The starting design was a 63-residue minibinder built from helices and strands, aimed at a bacterial protein of the histidine phosphatase family. It had no well-defined seat on the target, so none of its contacts could be trusted at the outset. All structures and outcomes described here were computed, and none has been tested experimentally.

Target sequence: MSKTIYLARHGETEYNRLQKITGQLDIPLNDVGLEQAMMLSLSLKDIYFDVIYSSSLKRCRQTVTEVKKFHKGVPIVFDSRLKECNAGVMEGEPCSVMADYTEKFTPRGGESFYHLKSRVRDFLADQIYAKDFENILVVSHGGPIKVIRSFFENTDTLSEKEMSIKNANYWIIKTNLKELTIHTR

Starting binder sequence: MIRLTKKQLLEKAKTDKDFEKLLKERGSSVSELKSPMHVLIDYIFFLKQNGPKGESIKVNFNK

In silico complex, binder last:
Amino acid sequence: MSKTIYLARHGETEYNRLQKITGQLDIPLNDVGLEQAMMLSLSLKDIYFDVIYSSSLKRCRQTVTEVKKFHKGVPIVFDSRLKECNAGVMEGEPCSVMADYTEKFTPRGGESFYHLKSRVRDFLADQIYAKDFENILVVSHGGPIKVIRSFFENTDTLSEKEMSIKNANYWIIKTNLKELTIHTR
Amino acid sequence: MIRLTKKQLLEKAKTDKDFEKLLKERGSSVSELKSPMHVLIDYIFFLKQNGPKGESIKVNFNK
């Protein structure tokens, strides 16, 4: 009837430390990120999950490897729709240039935020609403987590700080899939 | 508070000219979306951003 969805961000990578746009570059966790993934795993060890969904990018796969240590019998589904936004030619640039990245803009070799939102919405339809799992872990990136969170919660009044999620932290959504309340802007 | 069934919300999505316009700007249409649930989720996001200001809509997904 109801679902509890845990939205976890992968551990730190070197590009996160350097404040570089990572996008879909397959950058692994750095040493801090590996320690963070172990701490995340400990914080989740006593939570029951029916399923774990994860981005297929290496930094998420490495984070899931740690979480799996206490959830060995739980099925893990890698879904490419949970990947971070493909920032194309902007990948590797300082994160400060994201101010020029409008919602409709498509960087050369990349995707627009509209496309990111579309594929994450497809994930919600196919894997959350179409399935009867009740306790769900999703391991992903800042972008997809914001999209999922904004679907279930009224985030229009939240500051940038309140919307952000730190590496290897998680956000909890409790929802009743029988009914959803939509708050328009 | 407006209360809609899943079916009623889907019918709203199929007839909402602003939603159709938005999808056309992205190279798509309501008829090209994969399933009724994909239409509903896209339309819910559309309403959150573009719907009548300050409204609350409750959708029953079991009807």
């Amino acid at each position: 009837m109801s679902k509890t969805i845990y939205l976890a961000r992968h551990g730190e990578t070197e590009y996160n430390r350097l404040q570089k746009i990572t996008g879909q570059l397959d950058i692994p966790l750095n040493d801090v990120g590996l320690e963070q993934a172990m701490m995340l795993s400990l914080s989740l060890k006593d939570i029951y999950f029916d399923v774990i969904y994860s981005s297929s990018l290496k930094r998420c796969r490495q984070t899931v490897t740690e979480v799996k240590k206490f959830h060995k019998g739980v099925p893990i589904v890698f879904d490419s729709r949970l990947k971070e936004c493909n920032a194309g030619v902007m990948e590797g640039e300082p994160c400060s240039v994201m101010a020029d990245y409008t919602e409709k803009f498509t960087p050369r070799g990349g995707e627009s935020f509209y496309h990111l939102k579309s594929r994450v919405r497809d994930f919600l339809a196919d894997q959350i609403y179409a399935k009867d799992f009740e306790n769900i872990l999703v391991v992903s990136h800042g972008g997809p987590i914001k999209v999922i969170r904004s679907f279930f919660e009224n985030t229009d009044t939240l500051s940038e700080k309140e919307m952000s999620i730190k590496n290897a932290n998680y956000w909890i959504i409790k929802t009743n899939l029988k009914e959803l309340t939509i708050h328009t802007r | 508070m407006i209360r809609l069934t899943k079916k009623q919300l889907l019918e709203k999505a199929k007839t909402d000219k602003d939603f159709e316009k938005l999808l056309k700007e992205r190279g798509s249409s309501v008829s090209e979306l994969k399933s009724p649930m994909h239409v509903l989720i896209d339309y819910i996001f559309f309403l959150k951003q573009n719907g009548p200001k300050g409204e609350s809509i409750k959708v029953n997904f079991n009807k």

The first mutant, Gln49Asp/Val59Met, was predicted to bind about as well as the starting design. It put a negative charge on the binder's third helix and a longer hydrophobic side chain on its second strand. The binder's placement remained uncertain, and the starting design stayed the current lead.

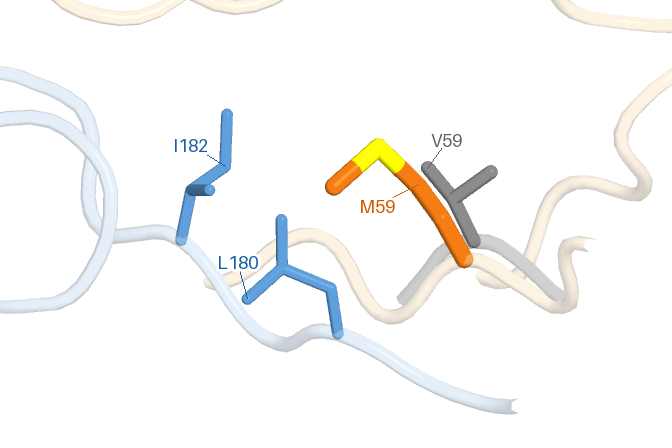
Val59Met is shown near the target's Leu180 and Ile182, with the old side chain in gray, the new one in orange and target residues in blue. Dashes in these pictures mark polar contacts in a single prediction; a bond that most other predictions lack is treated as absent in the text.

Phe45Ala/Val59Glu was computed to be unfavorable. It removed an aromatic ring from the third helix and replaced a hydrophobic strand residue with an acid. Either could have cost nonpolar surface needed for binding or folding, but without a reliable pose neither could be singled out.

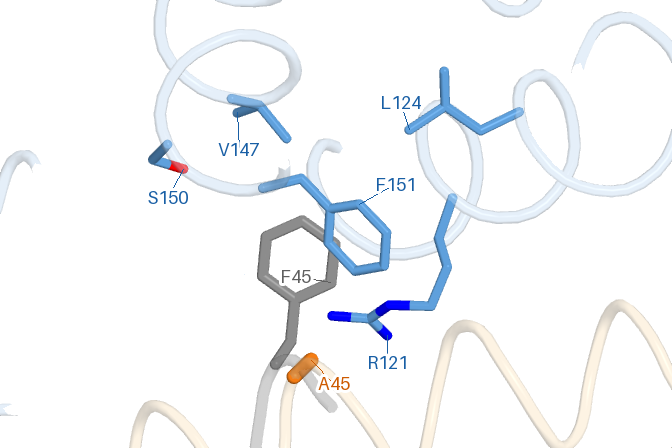
Phe45Ala is shown with the target's Arg121, Leu124, Val147, Ser150 and Phe151.

Ile41Val/Lys53Glu made no appreciable difference to predicted binding. Shortening a helix side chain by one carbon and reversing a charge in the loop beyond that helix left the binder as poorly located as before.

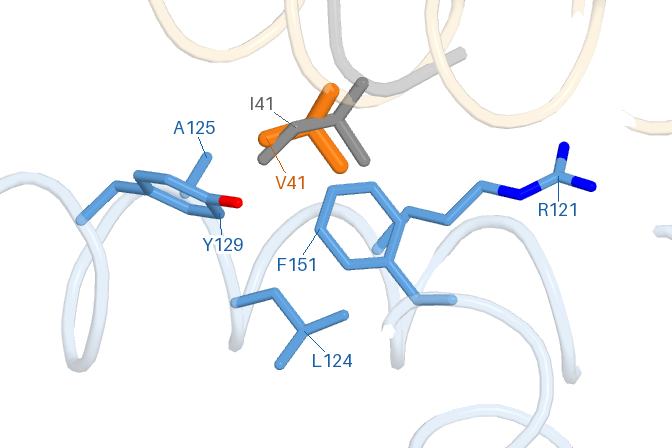
Ile41Val is shown with the target's Arg121, Leu124, Ala125, Tyr129 and Phe151.

Lys48Arg, in the third helix, was computed to be neutral. Both side chains are long and positively charged, which may be why the swap mattered so little, though there were still no dependable contacts to compare.

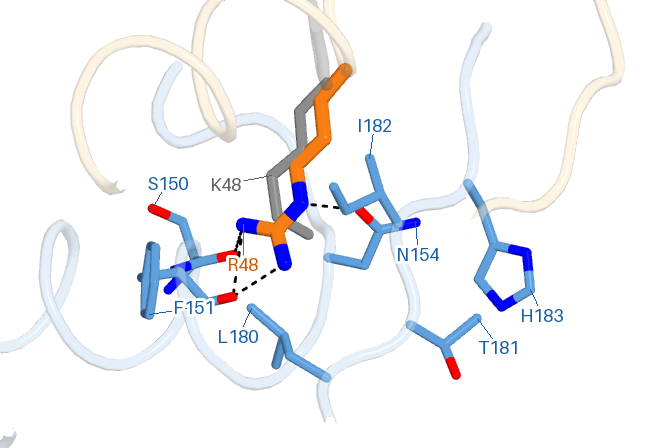
Lys48Arg is shown with target residues including Ser150, Phe151, Asn154 and Ile182.

With Ile41Tyr/Ile57Gln came a predicted loss. One isoleucine, in the third helix, became a bulky phenol, and another, in the second strand, became a polar amide. Crowding or lost hydrophobic character could have been responsible, but the uncertain pose could not distinguish them.

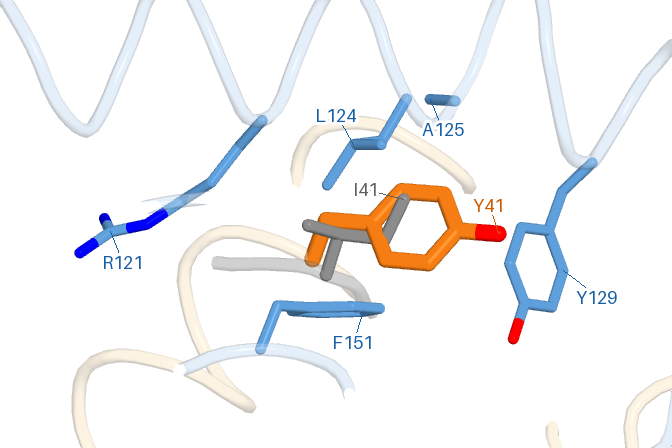
Ile41Tyr is shown with the target's Arg121, Leu124, Ala125, Tyr129 and Phe151.

Met37Leu/Glu55Arg left predicted binding essentially unchanged. The first change kept a hydrophobic residue in the third helix, and the second reversed a charge on the second strand. Together they did not settle the binder on the target.

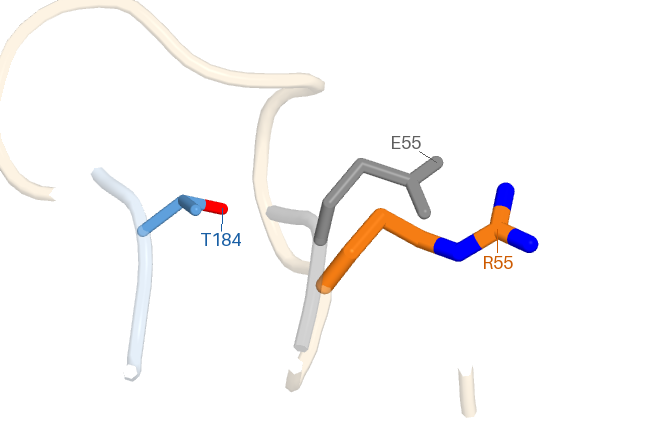
Glu55Arg is shown beside the target's Thr184.

Arg26Leu/Lys48Ser was predicted to destabilize the complex. It removed a long, positive side chain from each of the second and third helices. The lost charge was a plausible cause, although no trustworthy contacts were available to support that reading.

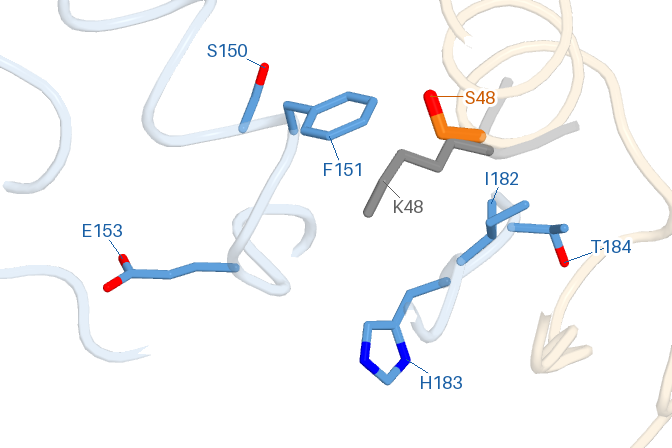
Lys48Ser is shown with target residues including Ser150, Phe151, Glu153 and Ile182.

Lys48Glu on its own was predicted to bind worse than the current lead, still the starting design. The pose again offered no explanation. Since arginine had been tolerated here, while glutamate and the serine-containing pair had not, I inferred that binder position 48 preferred a positive side chain.

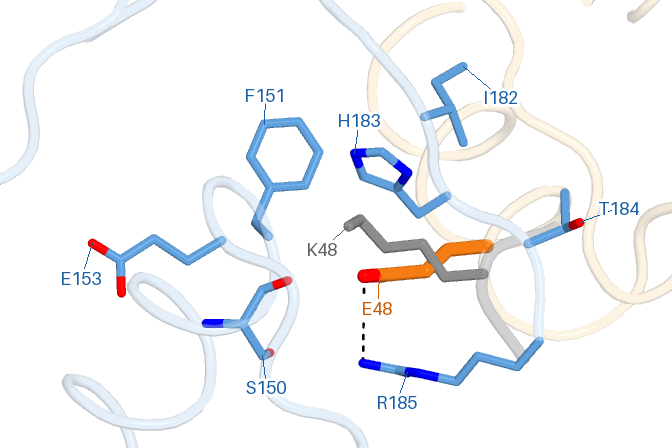
Lys48Glu is shown with target residues including Ser150, Phe151, Glu153 and Arg185.

For Ile57Leu, the prediction showed neither gain nor loss. Moving the branch point preserved the size and hydrophobicity of this strand residue, and the binder remained without a definite position.

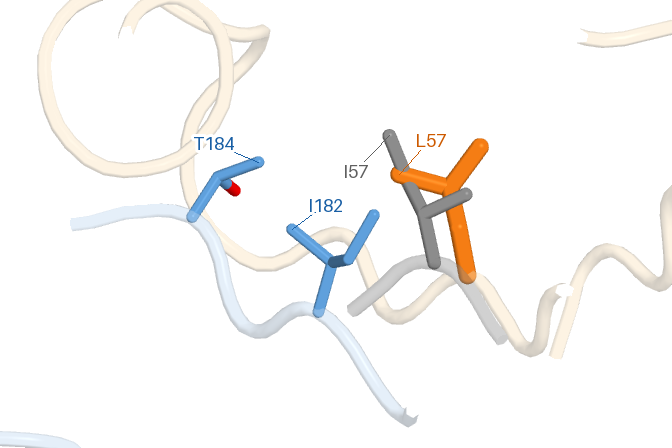
Ile57Leu is shown with the target's Ile182 and Thr184.

Glu25Asn/Ile57Leu was also computed to be about level with the current lead. The leucine had been neutral alone, so removing the negative charge from the second helix apparently did little, at least while the docking was so uncertain.

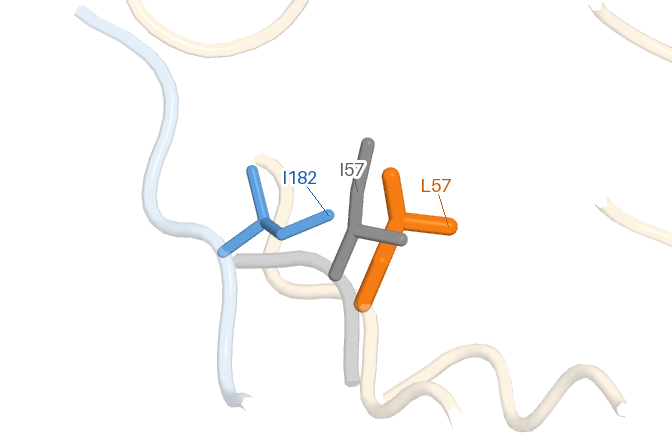
Ile57Leu, from the Glu25Asn/Ile57Leu mutant, is shown beside the target's Ile182.

Ser56Glu/Val59Phe had no clear effect on predicted stability, and the pose stayed unresolved. Both changes lay on the second strand. Binder position 59 had now accepted methionine and phenylalanine, whereas glutamate had appeared in an unfavorable mutant. That hinted at a hydrophobic preference, though each had come with a second change.

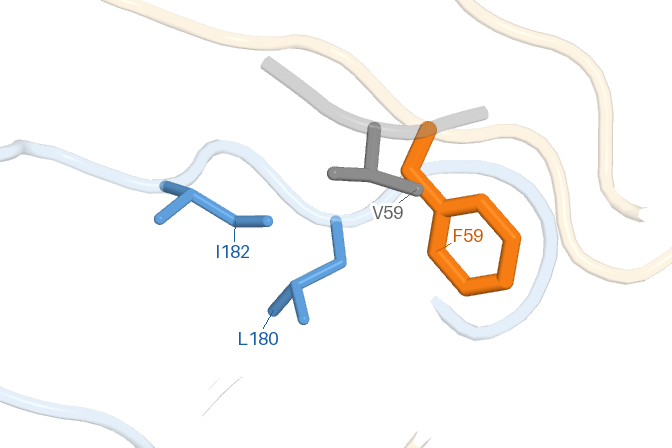
Val59Phe is shown with the target's Leu180 and Ile182.

Leu22Tyr, in the second helix, was predicted to stabilize the complex and became the current lead. Where the leucine version had no reliable placement, the binder now took up a defined one. Its Tyr22 hydrogen-bonded to the target's Glu103 and rested against the target's Tyr114. Tyrosine offers both an aromatic face and a hydroxyl, which leucine lacks, and that combination probably suited a patch with an acid close to a ring.

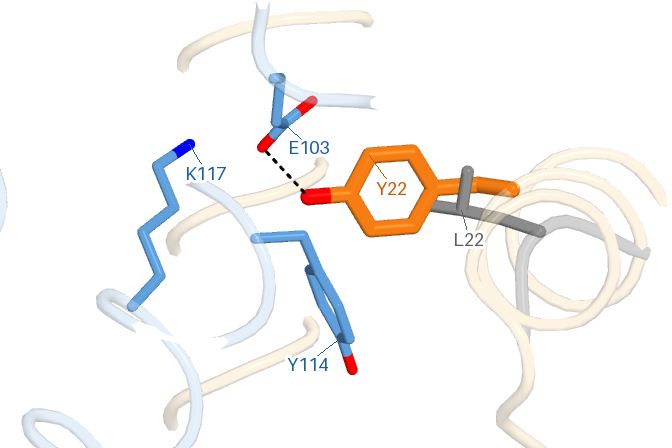
Leu22Tyr is shown with the target's Glu103, Tyr114 and Lys117.

Arg26Glu/Ile57Val, made on that background, gave a predicted loss. The binder's Arg26 had formed a salt bridge with the target's Glu103 and lain against its Lys104 and Tyr114. Glutamate kept only the Tyr114 contact. On the strand, Val57 preserved both the backbone hydrogen bond and the packing that Ile57 had made with the target's Ile182.

Elsewhere, the binder's Tyr22 lost its hold on Glu103 and Tyr114, its His38 switched hydrogen-bond partners from the target's Asp122 to Asp126, and its Phe45 picked up the target's Arg121. Putting an acid near Glu103 seemed the likelier cause of the loss, though the changes were not separated. The Leu22Tyr design remained the current lead.

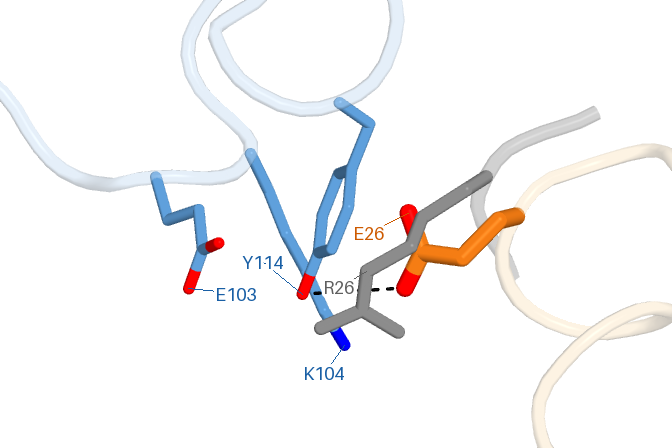
Arg26Glu is shown with the target's Glu103, Lys104 and Tyr114.

Lys53His/Phe61Leu was computed to be favorable and was carried forward alongside Leu22Tyr. Both changes lay in loops flanking the second strand. The binder's His53 lay against the target's Arg185, as the lysine had, and being largely uncharged it may have eased repulsion there. Phe61 had touched the target's Tyr129 and Lys178, with a backbone hydrogen bond to the latter. Leu61 kept Tyr129, reached the target's Leu180 and moved its backbone bond to Leu177, while the binder's Asn60 came against Lys178. The smaller, more flexible leucine may have let this end of the chain seat better, but either change could have supplied the gain.

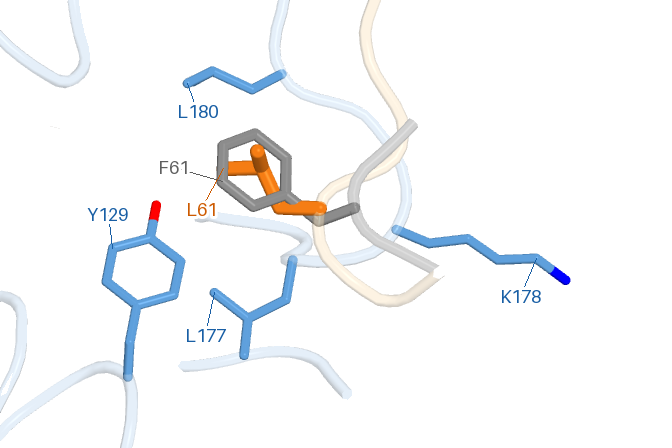
Phe61Leu is shown with the target's Tyr129, Leu177, Lys178 and Leu180.

Phe45Trp/Asn62Ser was predicted to bind better than the current lead and replaced it. The binder's Phe45 had sat among the target's Lys117, Val147 and Phe151. Tryptophan kept those neighbors, extended to Arg121 and hydrogen-bonded to Ser150, as might be expected of a larger ring bearing an NH donor. In the binder's tail, Ser62 only grazed the target's Leu177 and Lys178, against which the asparagine had rested.

The binder's Ser28 also met the target's Tyr114 as Tyr22 left it, and the binder's Ile41 and Lys48 lost their packing against the target's Tyr129 and Phe151, respectively. Tryptophan looked the more likely source of the gain, but it was never tried alone.

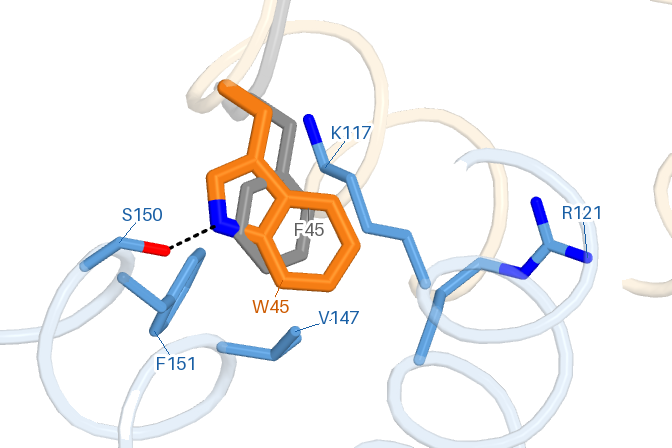
Phe45Trp is shown with the target's Lys117, Arg121, Val147, Ser150 and Phe151.

The best design overall therefore carried Leu22Tyr/Phe45Trp/Lys53His/Phe61Leu/Asn62Ser. It was predicted to bind far better than the starting design, with a confidently modelled interface. Notably, Tyr22, whose arrival first gave a defined pose, was no longer among the interface residues.

Final binder sequence: MIRLTKKQLLEKAKTDKDFEKYLKERGSSVSELKSPMHVLIDYIWFLKQNGPHGESIKVNLSK

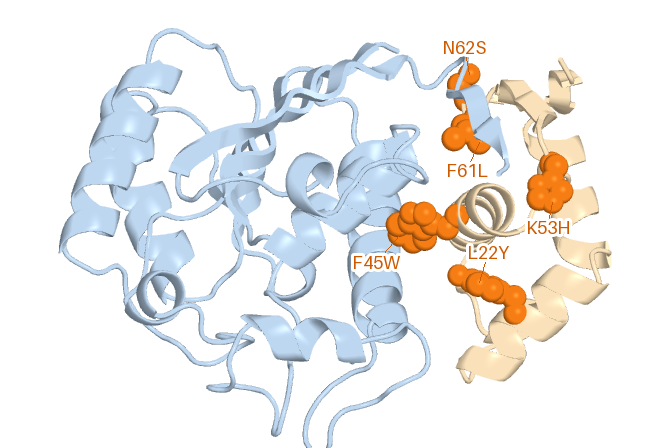
The whole final complex is shown with the target in pale blue, the binder in pale orange and the side chains that differ from the start as orange spheres.

Taken together, the predictions favored a binder that laid a helix across the target's helical face and paired a strand with its C-terminal strand. On the helix, hydrophobic residues at binder positions 37, 41, 44 and 47 covered the target's Leu124, Ala125, Tyr129, Phe151, Leu180 and Ile182. Position 45 suited a large aromatic, ideally one able to donate a hydrogen bond to the target's Ser150. The binder's Asp42 engaged the target's Arg121 and Tyr114, and its His38 bonded to Asp122. Position 48 favored a long, positive side chain, with lysine reaching the target's backbone at Ser150, Phe151 and Glu153.

Along the strand, binder residues 55, 57 and 59 made backbone hydrogen bonds to the target's Thr184, Ile182 and Leu180, and hydrophobic side chains appeared preferable at 57, 59 and 61. Around the edges, the binder's Arg3 and Lys58 paired with the target's Glu179, and its Arg26 with Glu103, while tyrosine at 22 helped establish the pose. The clearest thing to avoid was an acid at binder position 48. On the weaker evidence of paired changes, the predictions also disfavored losing the arginine at 26 or the ring at 45, putting tyrosine at 41, and placing polar residues at 57 or 59.